# Minibinder swaps against an antitoxin SocA-like Panacea domain-containing protein

The target was an antitoxin SocA-like Panacea domain-containing protein from Sulfolobaceae.

Target sequence: MRELPDKTRYYTLDEAEGKEFEKVDLFISDVVLILFGLSPDKPIYSRIKYQKGLFLFYKELDKKGYTYEDPHFIPYSYGPYSFLLTQELDNLVWSNFIKVEGQYGKETEAFSLTEKGKREAQAIIEEKIRRKDLEDFKLFRRSIDQYTVKGILRYVYANYPQYKERSKIKDKFKEIKWGRGKG

Starting binder: MEKEIEKKLKENKSDESKEIFRELLEEFKEEIAEKYSEVTDEEEFDQYFRRKKRRFQHKLFIALYNRDVSPEEIEEILFYFRIEQFELYKRL

In silico complex, binder last:
């Protein structure tokens, strides 16, 4: 185990053993690309729908018994939020798997697979998603696509009220814009 | 008096967070530079770079969150990492 200068046990169990992240069925990048690849020609609109759609998709993965790299959803401004999912979206855009259109932060901002992304998403689905689950996941993606931003927020708050805890703090952060890069 | 103690504790956590980020970032930069010098295939390097970014971001989030760093400070540090990895990649 390596220690940082001012901490005795900084490193996670993953670093201590070197294997925890590699024992899961699905990495964060896999889950993101799978959700897009379930309807490869349709964009996902809005950063809110990205986050909440994936939150609900992780619940579907749990129901079907998949293991995955934990995205660490926490209560934040608009309910459950994963910083790791936002970072991975940016990573996939950087690597030309996902393209972005429209104004940052608007409900019309659109994320879609590139041709490279479609090929990679299809390969991941074929390798890692059990054939018996595929139609259910396609139906799930279709239902996510039909929610408005307001609708999916309403659904998530009604079914997962434990994530409301920090939404009263959002007024304290109105001065902090999402104008720092794409994050 | 109690407010002064709380302020000092918060400042200490902020300094700790910055040190955690610095140590992990230097390690990340060294790994990336070494890999860049070892491979000639641009796609292989880019795949490595993407994978190491994901793992760095995950490790950093866990280290900060388990130490009760606020979500707002974690967001800020992850934003700084986005800048650092852009600058690193450009200099390769």
């Amino acid at each position: 185990m390596r220690e940082l200068p001012d901490k005795t046990r900084y490193y996670t169990l993953d670093e201590a053993e070197g294997k925890e992240f590699e024992k899961v069925d699905l990495f964060i990048s896999d889950v993101v690309l799978i959700l897009f690849g379930l309807s490869p020609d349709k964009p996902i609109y809005s950063r809110i729908k990205y986050q909440k759609g994936l939150f609900l998709f992780y619940k579907e993965l749990d129901k079907k018994g998949y293991t995955y790299e934990d995205p660490h959803f926490i209560p934040y401004s608009y309910g459950p939020y994963s910083f790791l999912l936002t970072q991975e979206l940016d990573n996939l855009v950087w690597s030309n798997f996902i393209k972005v259109e429209g104004q940052y932060g608007k409900e019309t901002e659109a994320f879609s697979l590139t041709e490279k992304g479609k090929r990679e998403a299809q390969a991941i689905i074929e390798e890692k998603i059990r054939r018996k689950d595929l139609e259910d996941f396609k139906l799930f993606r279709r239902s996510i696509d039909q929610y408005t931003v307001k609708g999916i927020l309403r659904y998530v708050y009604a079914n997962y009220p434990q994530y409301k805890e920090r939404s009263k703090i959002k007024d304290k952060f109105k001065e902090i814009k999402w104008g720092r890069g794409k994050g | 008096m109690e407010k002064e103690i709380e302020k000092k504790l918060k400042e200490n956590k902020s300094d700790e967070s910055k040190e955690i980020f610095r140590e992990l970032l230097e390690e990340f930069k060294e790994e990336i530079a070494e890999k860049y010098s070892e491979v000639t295939d641009e796609e292989e390097f880019d795949q490595y770079f993407r994978r190491k970014k994901r793992r760095f971001q995950h490790k950093l989030f866990i280290a900060l969150y388990n130490r009760d760093v606020s979500p707002e400070e974690i967001e800020e540090i992850l934003f700084y990492f986005r800048i650092e990895q852009f600058e690193l990649y450009k200099r390769l």

All structures and binding effects here were computed, not measured.

## The helix 2 arginines and the turn into helix 3

Applied to the starting design, Asp15→Glu, Arg55→Val and Glu72→Asp strongly disfavored predicted binding. Arg55 had rested against the target's Phe21, while the other two made little or no contact. The variant had no reliable docked position, so the cause stayed unclear, though valine's poor fit in helices may have contributed.

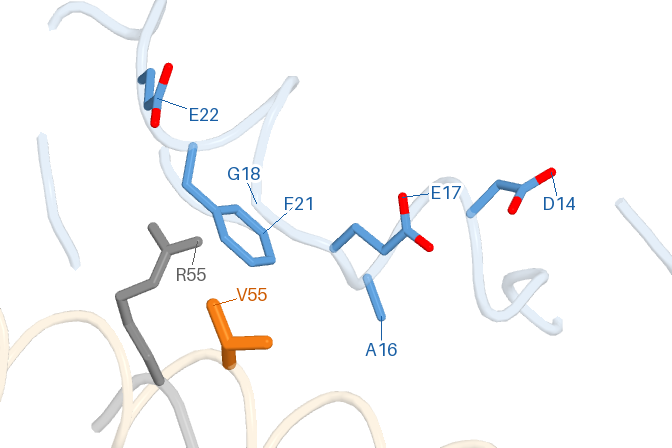
Arg55→Val near target Glu17 and Phe21, with the old side chain gray, the new one orange and target residues blue. Only one of the repeated predictions is pictured each time, with dashes for its possible hydrogen bonds; the text goes by what most predictions agree on, which may be fewer bonds.

Here was the deal with Arg54→Tyr, Glu75→Met and Phe79→Glu: much worse predicted binding than the start, with no dependable pose. Arg54 had formed a salt bridge with target Glu69, and Glu75 a hydrogen bond with target Tyr76. Removing both charged groups plausibly cost those links.

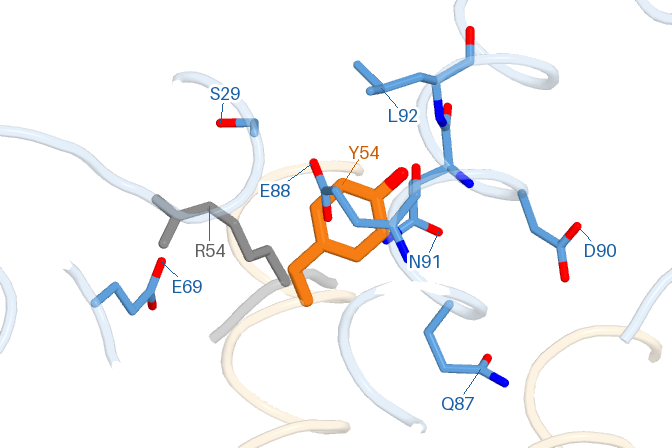
Arg54→Tyr laid onto the starting pose, near target Glu69 and Glu88.

Checked in silico, Asn66→Ser, Asp68→Gly and Pro71→Leu looked like an upgrade and became the current lead. Ser66 gained contact with target Tyr10 and Tyr11, and Leu71 kept proline's hold on target Ile74, Tyr76 and Phe83. The binder shifted, pairing its Lys59 with target Glu17. Leucine may have suited that greasy patch while Gly68 eased the turn, but no swap was tested alone.

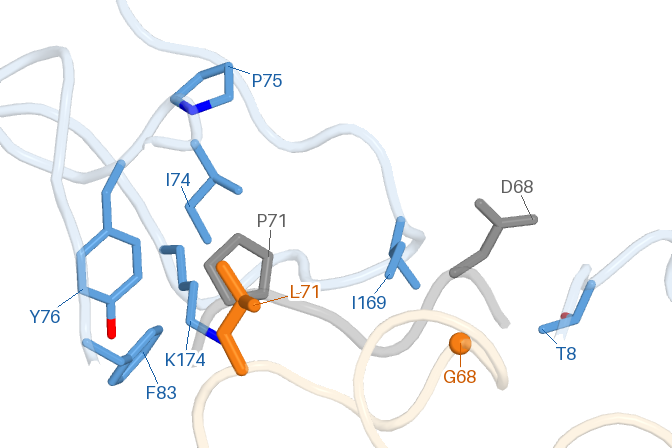
Pro71→Leu and Asp68→Gly, with target Ile74, Tyr76 and Phe83.

## Along the target's acidic residues

The swap set Arg54→Tyr, Tyr65→Lys and Arg82→Phe was predicted to underperform the current lead badly, and could not be placed with confidence. The arginines had paired with target Glu69 and Asp90, and Tyr65 had covered target Ile74. Putting rings opposite acids and a charge opposite a hydrophobic residue probably mismatched the surface.

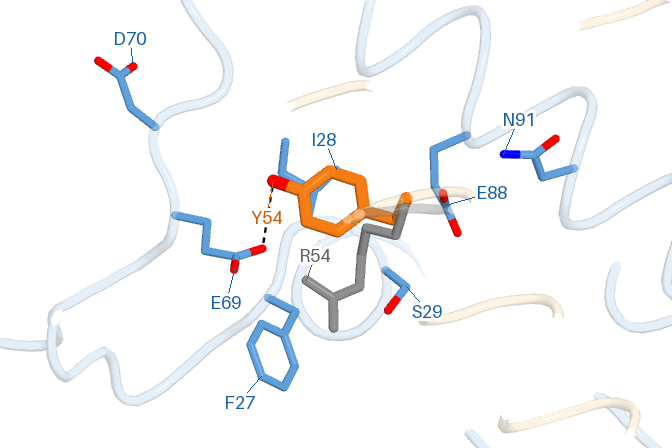
Arg54→Tyr beside target Phe27, Glu69 and Glu88.

Next came Lys59→Ser, Glu72→Lys and Gln85→Glu, modelled as a far looser binder than the current lead. Lys59 had leaned on target Phe21 and bridged to Glu17, whereas serine only grazed target Leu13 and Ala16. The binder's His58 also lost its backbone bond to target Asp70. Serine was perhaps too small; the other swaps hardly touched the target.

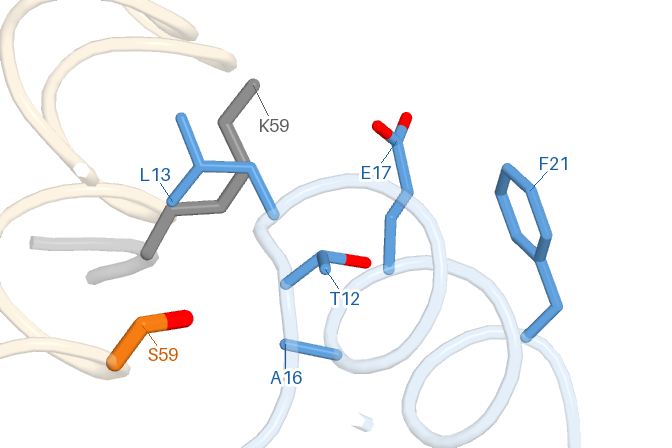
Lys59→Ser among target Leu13, Ala16, Glu17 and Phe21.

With Glu16→Tyr, Arg67→Tyr and Arg82→Ile, expected affinity sank far below the current lead's, and no trustworthy pose emerged. Glu16 had no steady partner, but Arg67 had lain against target Tyr10 and bonded to the Tyr11 backbone. Losing that, or Arg82's salt bridge to target Asp90, could explain the drop.

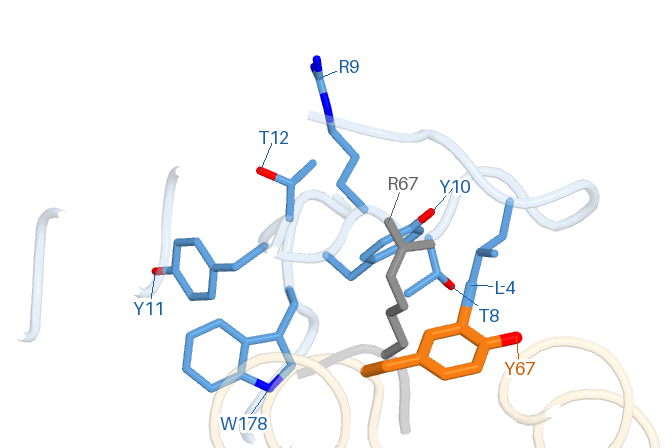
Arg67→Tyr near target Tyr10 and Tyr11.

Applied to the current lead, Glu16→Asp, Arg67→Tyr and Arg82→Met heavily disfavored computed binding, again leaving the placement uncertain. Flexible methionine could no more supply a charge for target Asp90 than isoleucine could. Both variants carried Tyr67, however, so it remained a suspect too.

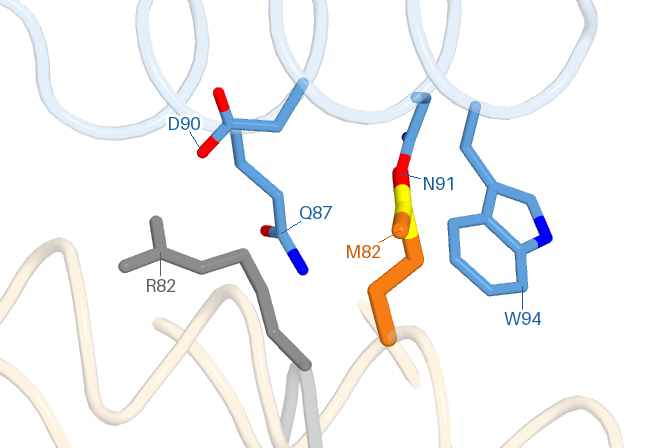
Arg82→Met with target Gln87, Asp90 and Trp94.

## The middle of helix 2

For Asp15→Glu, His58→Lys and Lys59→Ile, the deal was worse predicted binding than the current lead. His58 had hydrogen-bonded to target Glu69, His72 and the Asp70 backbone. Lysine traded that network for a salt bridge to Glu69, while the binder's Arg54 lost its own. Ile59 reached target Leu13 and Ala16, apparently without making up the loss.

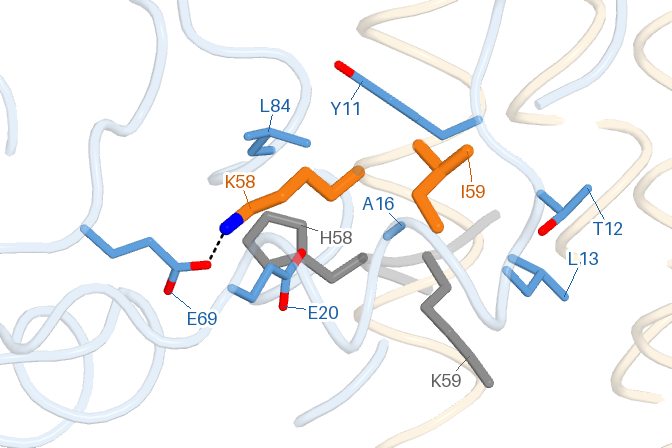
His58→Lys and Lys59→Ile, with target Leu13, Ala16, Glu69 and Leu84.

Run in silico, Phe49→Leu, Arg50→Met and Glu72→Asp looked like a major downgrade from the current lead, with no convincing pose. Arg50 had rested on target Phe97, Phe49 had only brushed target Trp94, and Glu72 had no stable contact. Those contacts did little to explain so large a fall.

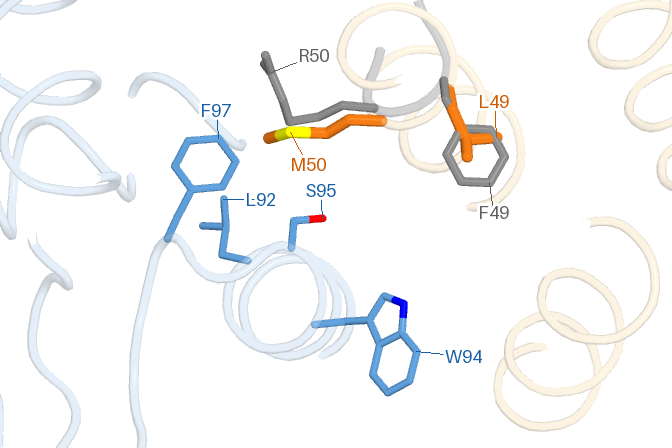
Arg50→Met and Phe49→Leu near target Trp94 and Phe97.

The set Lys59→Ile, Phe79→Asn and Phe86→Gln was predicted to outperform the current lead and replaced it. Ile59 gave up the bridge to target Glu17 and settled against target Leu13, Ala16 and Phe21, a reasonable home for a nonpolar side chain. On helix 3, Asn79 gained a hydrogen bond to target Gln87, and Gln86 stayed against target Trp94. The shifted pose also brought binder Phe56 onto target Leu13. Ile59 had fared differently alongside Glu15 and Lys58, suggesting that its companions mattered.

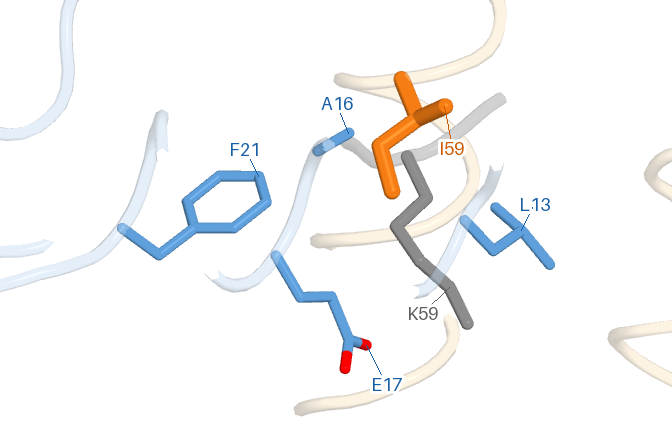
Lys59→Ile among target Leu13, Ala16, Glu17 and Phe21.

Next came Met1→Lys, Lys52→Asn and Arg54→Asn, modelled as a looser binder than the current lead. Lys52 and Arg54 had formed salt bridges with target Glu17 and Glu69. Of the new residues, only Asn54 held on, bonding to target Glu88. Binder Arg51 took over the Glu69 bridge, but short, neutral amides seemed poor substitutes on this acidic surface.

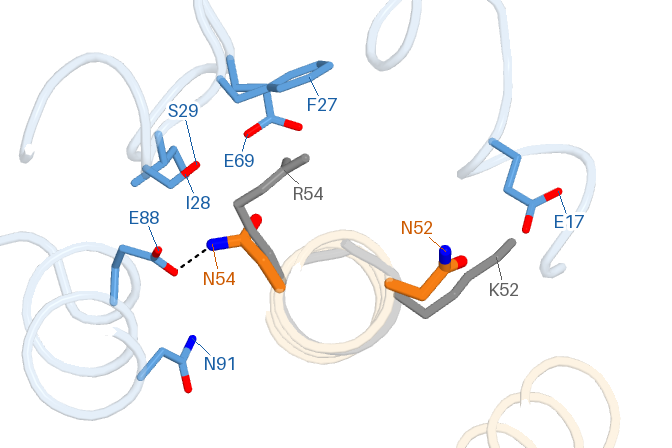
Arg54→Asn and Lys52→Asn, with target Glu17, Glu69 and Glu88.

## The flanks of the interface

With Glu27→Met, Tyr80→Leu and Gln86→Ile, expected affinity stayed about level with the current lead, which was kept. On helix 1, Met27 exchanged a backbone bond to target Leu13 for packing along target Tyr10, Tyr11 and Thr12, perhaps an even trade. Ile86 still met target Trp94, and position 80 remained out of contact.

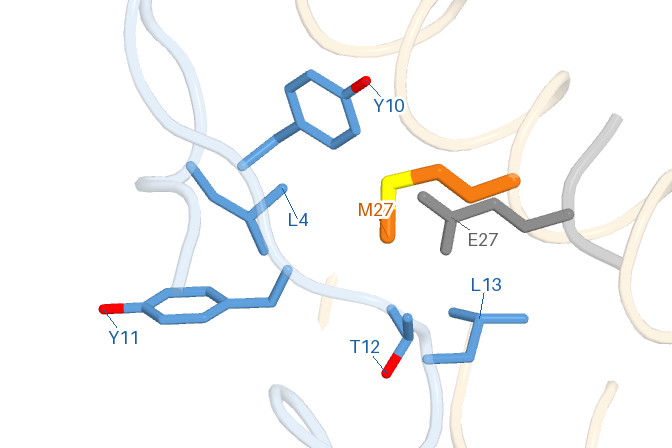
Glu27→Met beside target Tyr10, Tyr11, Thr12 and Leu13.

Applied to the current lead, Arg51→Phe, Lys53→Arg and Arg55→Ala favored predicted binding, and all three were carried forward. Phe51 met target Phe27, where the lead's arginine had no steady partner. Arg53 kept lysine's contact with target Asn91 and added hydrogen bonds to its backbone and to target Ser95, as arginine's extra donors allow. Ala55 still touched target Glu17 and Phe21, so a small, helix-friendly residue seemed sufficient. The credit could not be divided.

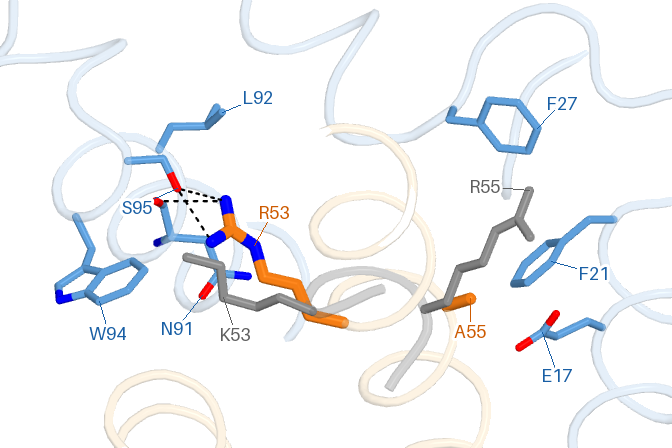
Lys53→Arg and Arg55→Ala, with target Glu17, Phe21, Asn91 and Ser95.

## Around the target's His72 and Gln87

The deal with His58→Met, Leu78→His and Arg82→His was far worse predicted binding than the current lead, without a credible pose. His58 had hydrogen-bonded to target Glu20, Glu69 and His72, which methionine could hardly reproduce. Leu78 had lain against target Gln87, and Arg82 had engaged both Gln87 and Asp90, probably too much to ask of a shorter, mostly neutral histidine.

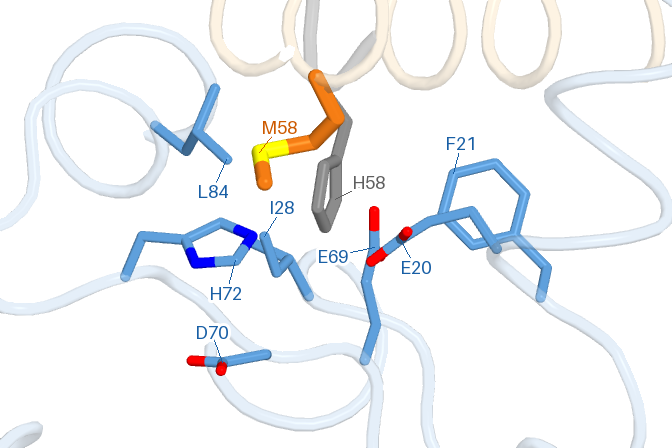
His58→Met laid onto the earlier design's pose, near target Glu20, Glu69 and His72.

Checked in silico, Arg50→Lys, Phe61→Asn and Asn79→Arg looked like a steep downgrade from the current lead, with the docking unresolved. Phe61 had nestled among target His72, Phe83, Leu84 and Phe173, a pocket that small, polar asparagine would likely fill poorly. The other swaps also put contacts with target Phe97 and Gln87 at risk.

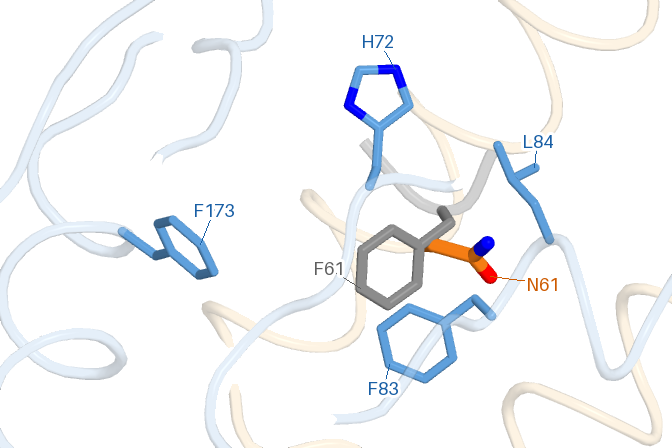
Phe61→Asn among target His72, Phe83, Leu84 and Phe173.

With Glu23→Ala, Glu27→Asn and Gln57→Leu, expected affinity fell far below the current lead's, and no reliable complex formed in the model. Leucine could not keep Gln57's hydrogen bond to target Asn91, and Asn27 was perhaps too short to match either glutamate's bond to target Leu13 or methionine's packing. Glu23 had merely skimmed target Arg2.

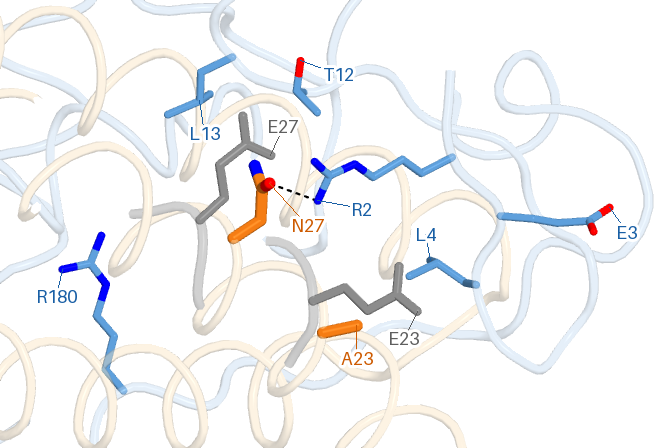
Glu27→Asn and Glu23→Ala near target Arg2, Thr12 and Leu13.

The set Glu16→Thr, His58→Trp and Leu78→Tyr gave a much looser predicted binder than the current lead, with no well-defined pose. Glu16 had been out of contact, but His58 had fitted among target Glu20, Phe21, Glu69, His72 and Leu84. Tryptophan may have crowded that site, as tyrosine may have crowded target Gln87.

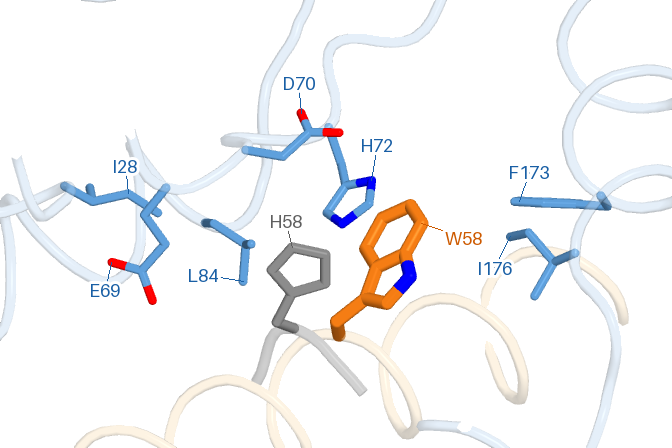
His58→Trp with target Glu69, His72 and Leu84.

## The whole interface

The best design, predicted to bind far better than the start, carried Arg51→Phe, Lys53→Arg, Arg55→Ala, Lys59→Ile, Asn66→Ser, Asp68→Gly, Pro71→Leu, Phe79→Asn and Phe86→Gln.

Final binder: MEKEIEKKLKENKSDESKEIFRELLEEFKEEIAEKYSEVTDEEEFDQYFRFKRRAFQHILFIALYSRGVSLEEIEEILNYFRIEQQELYKRL

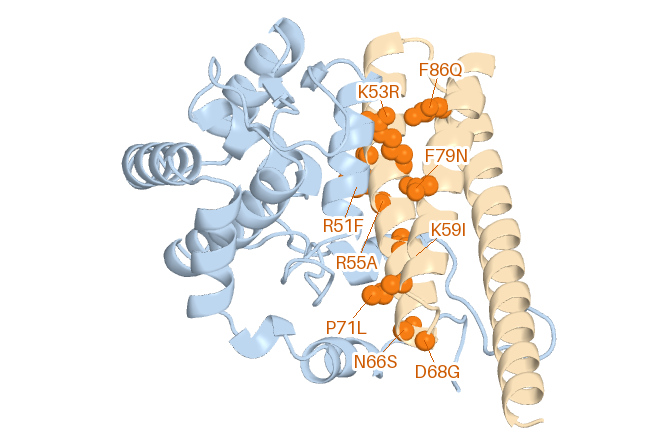
The final complex, with the target pale blue, the binder pale orange and side chains changed from the start as orange spheres.

Since swaps always came in groups, the lessons for single positions are inferences. On binder helix 2, the predictions favored His58 bonding to target Glu20, Glu69 and His72, with aromatic Phe61 filling the neighboring pocket. They favored positive charges at binder positions 52, 54 and 82, opposite target Glu17, Glu69 and Asp90.

Around that center, they preferred hydrophobic binder residues at 51, 59 and 71, against target Phe27, Leu13 and Phe83 respectively, and hydrogen bonders at 53, 57 and 79 for target Ser95, Asn91 and Gln87. Alanine sufficed at binder position 55, and position 86 appeared tolerant.

The predictions argued against replacing His58, neutralizing Arg54 or Arg82, or putting small polar residues at binder positions 59 or 61. The salt bridge at position 59 appeared expendable in a design that offered hydrophobic packing in its place.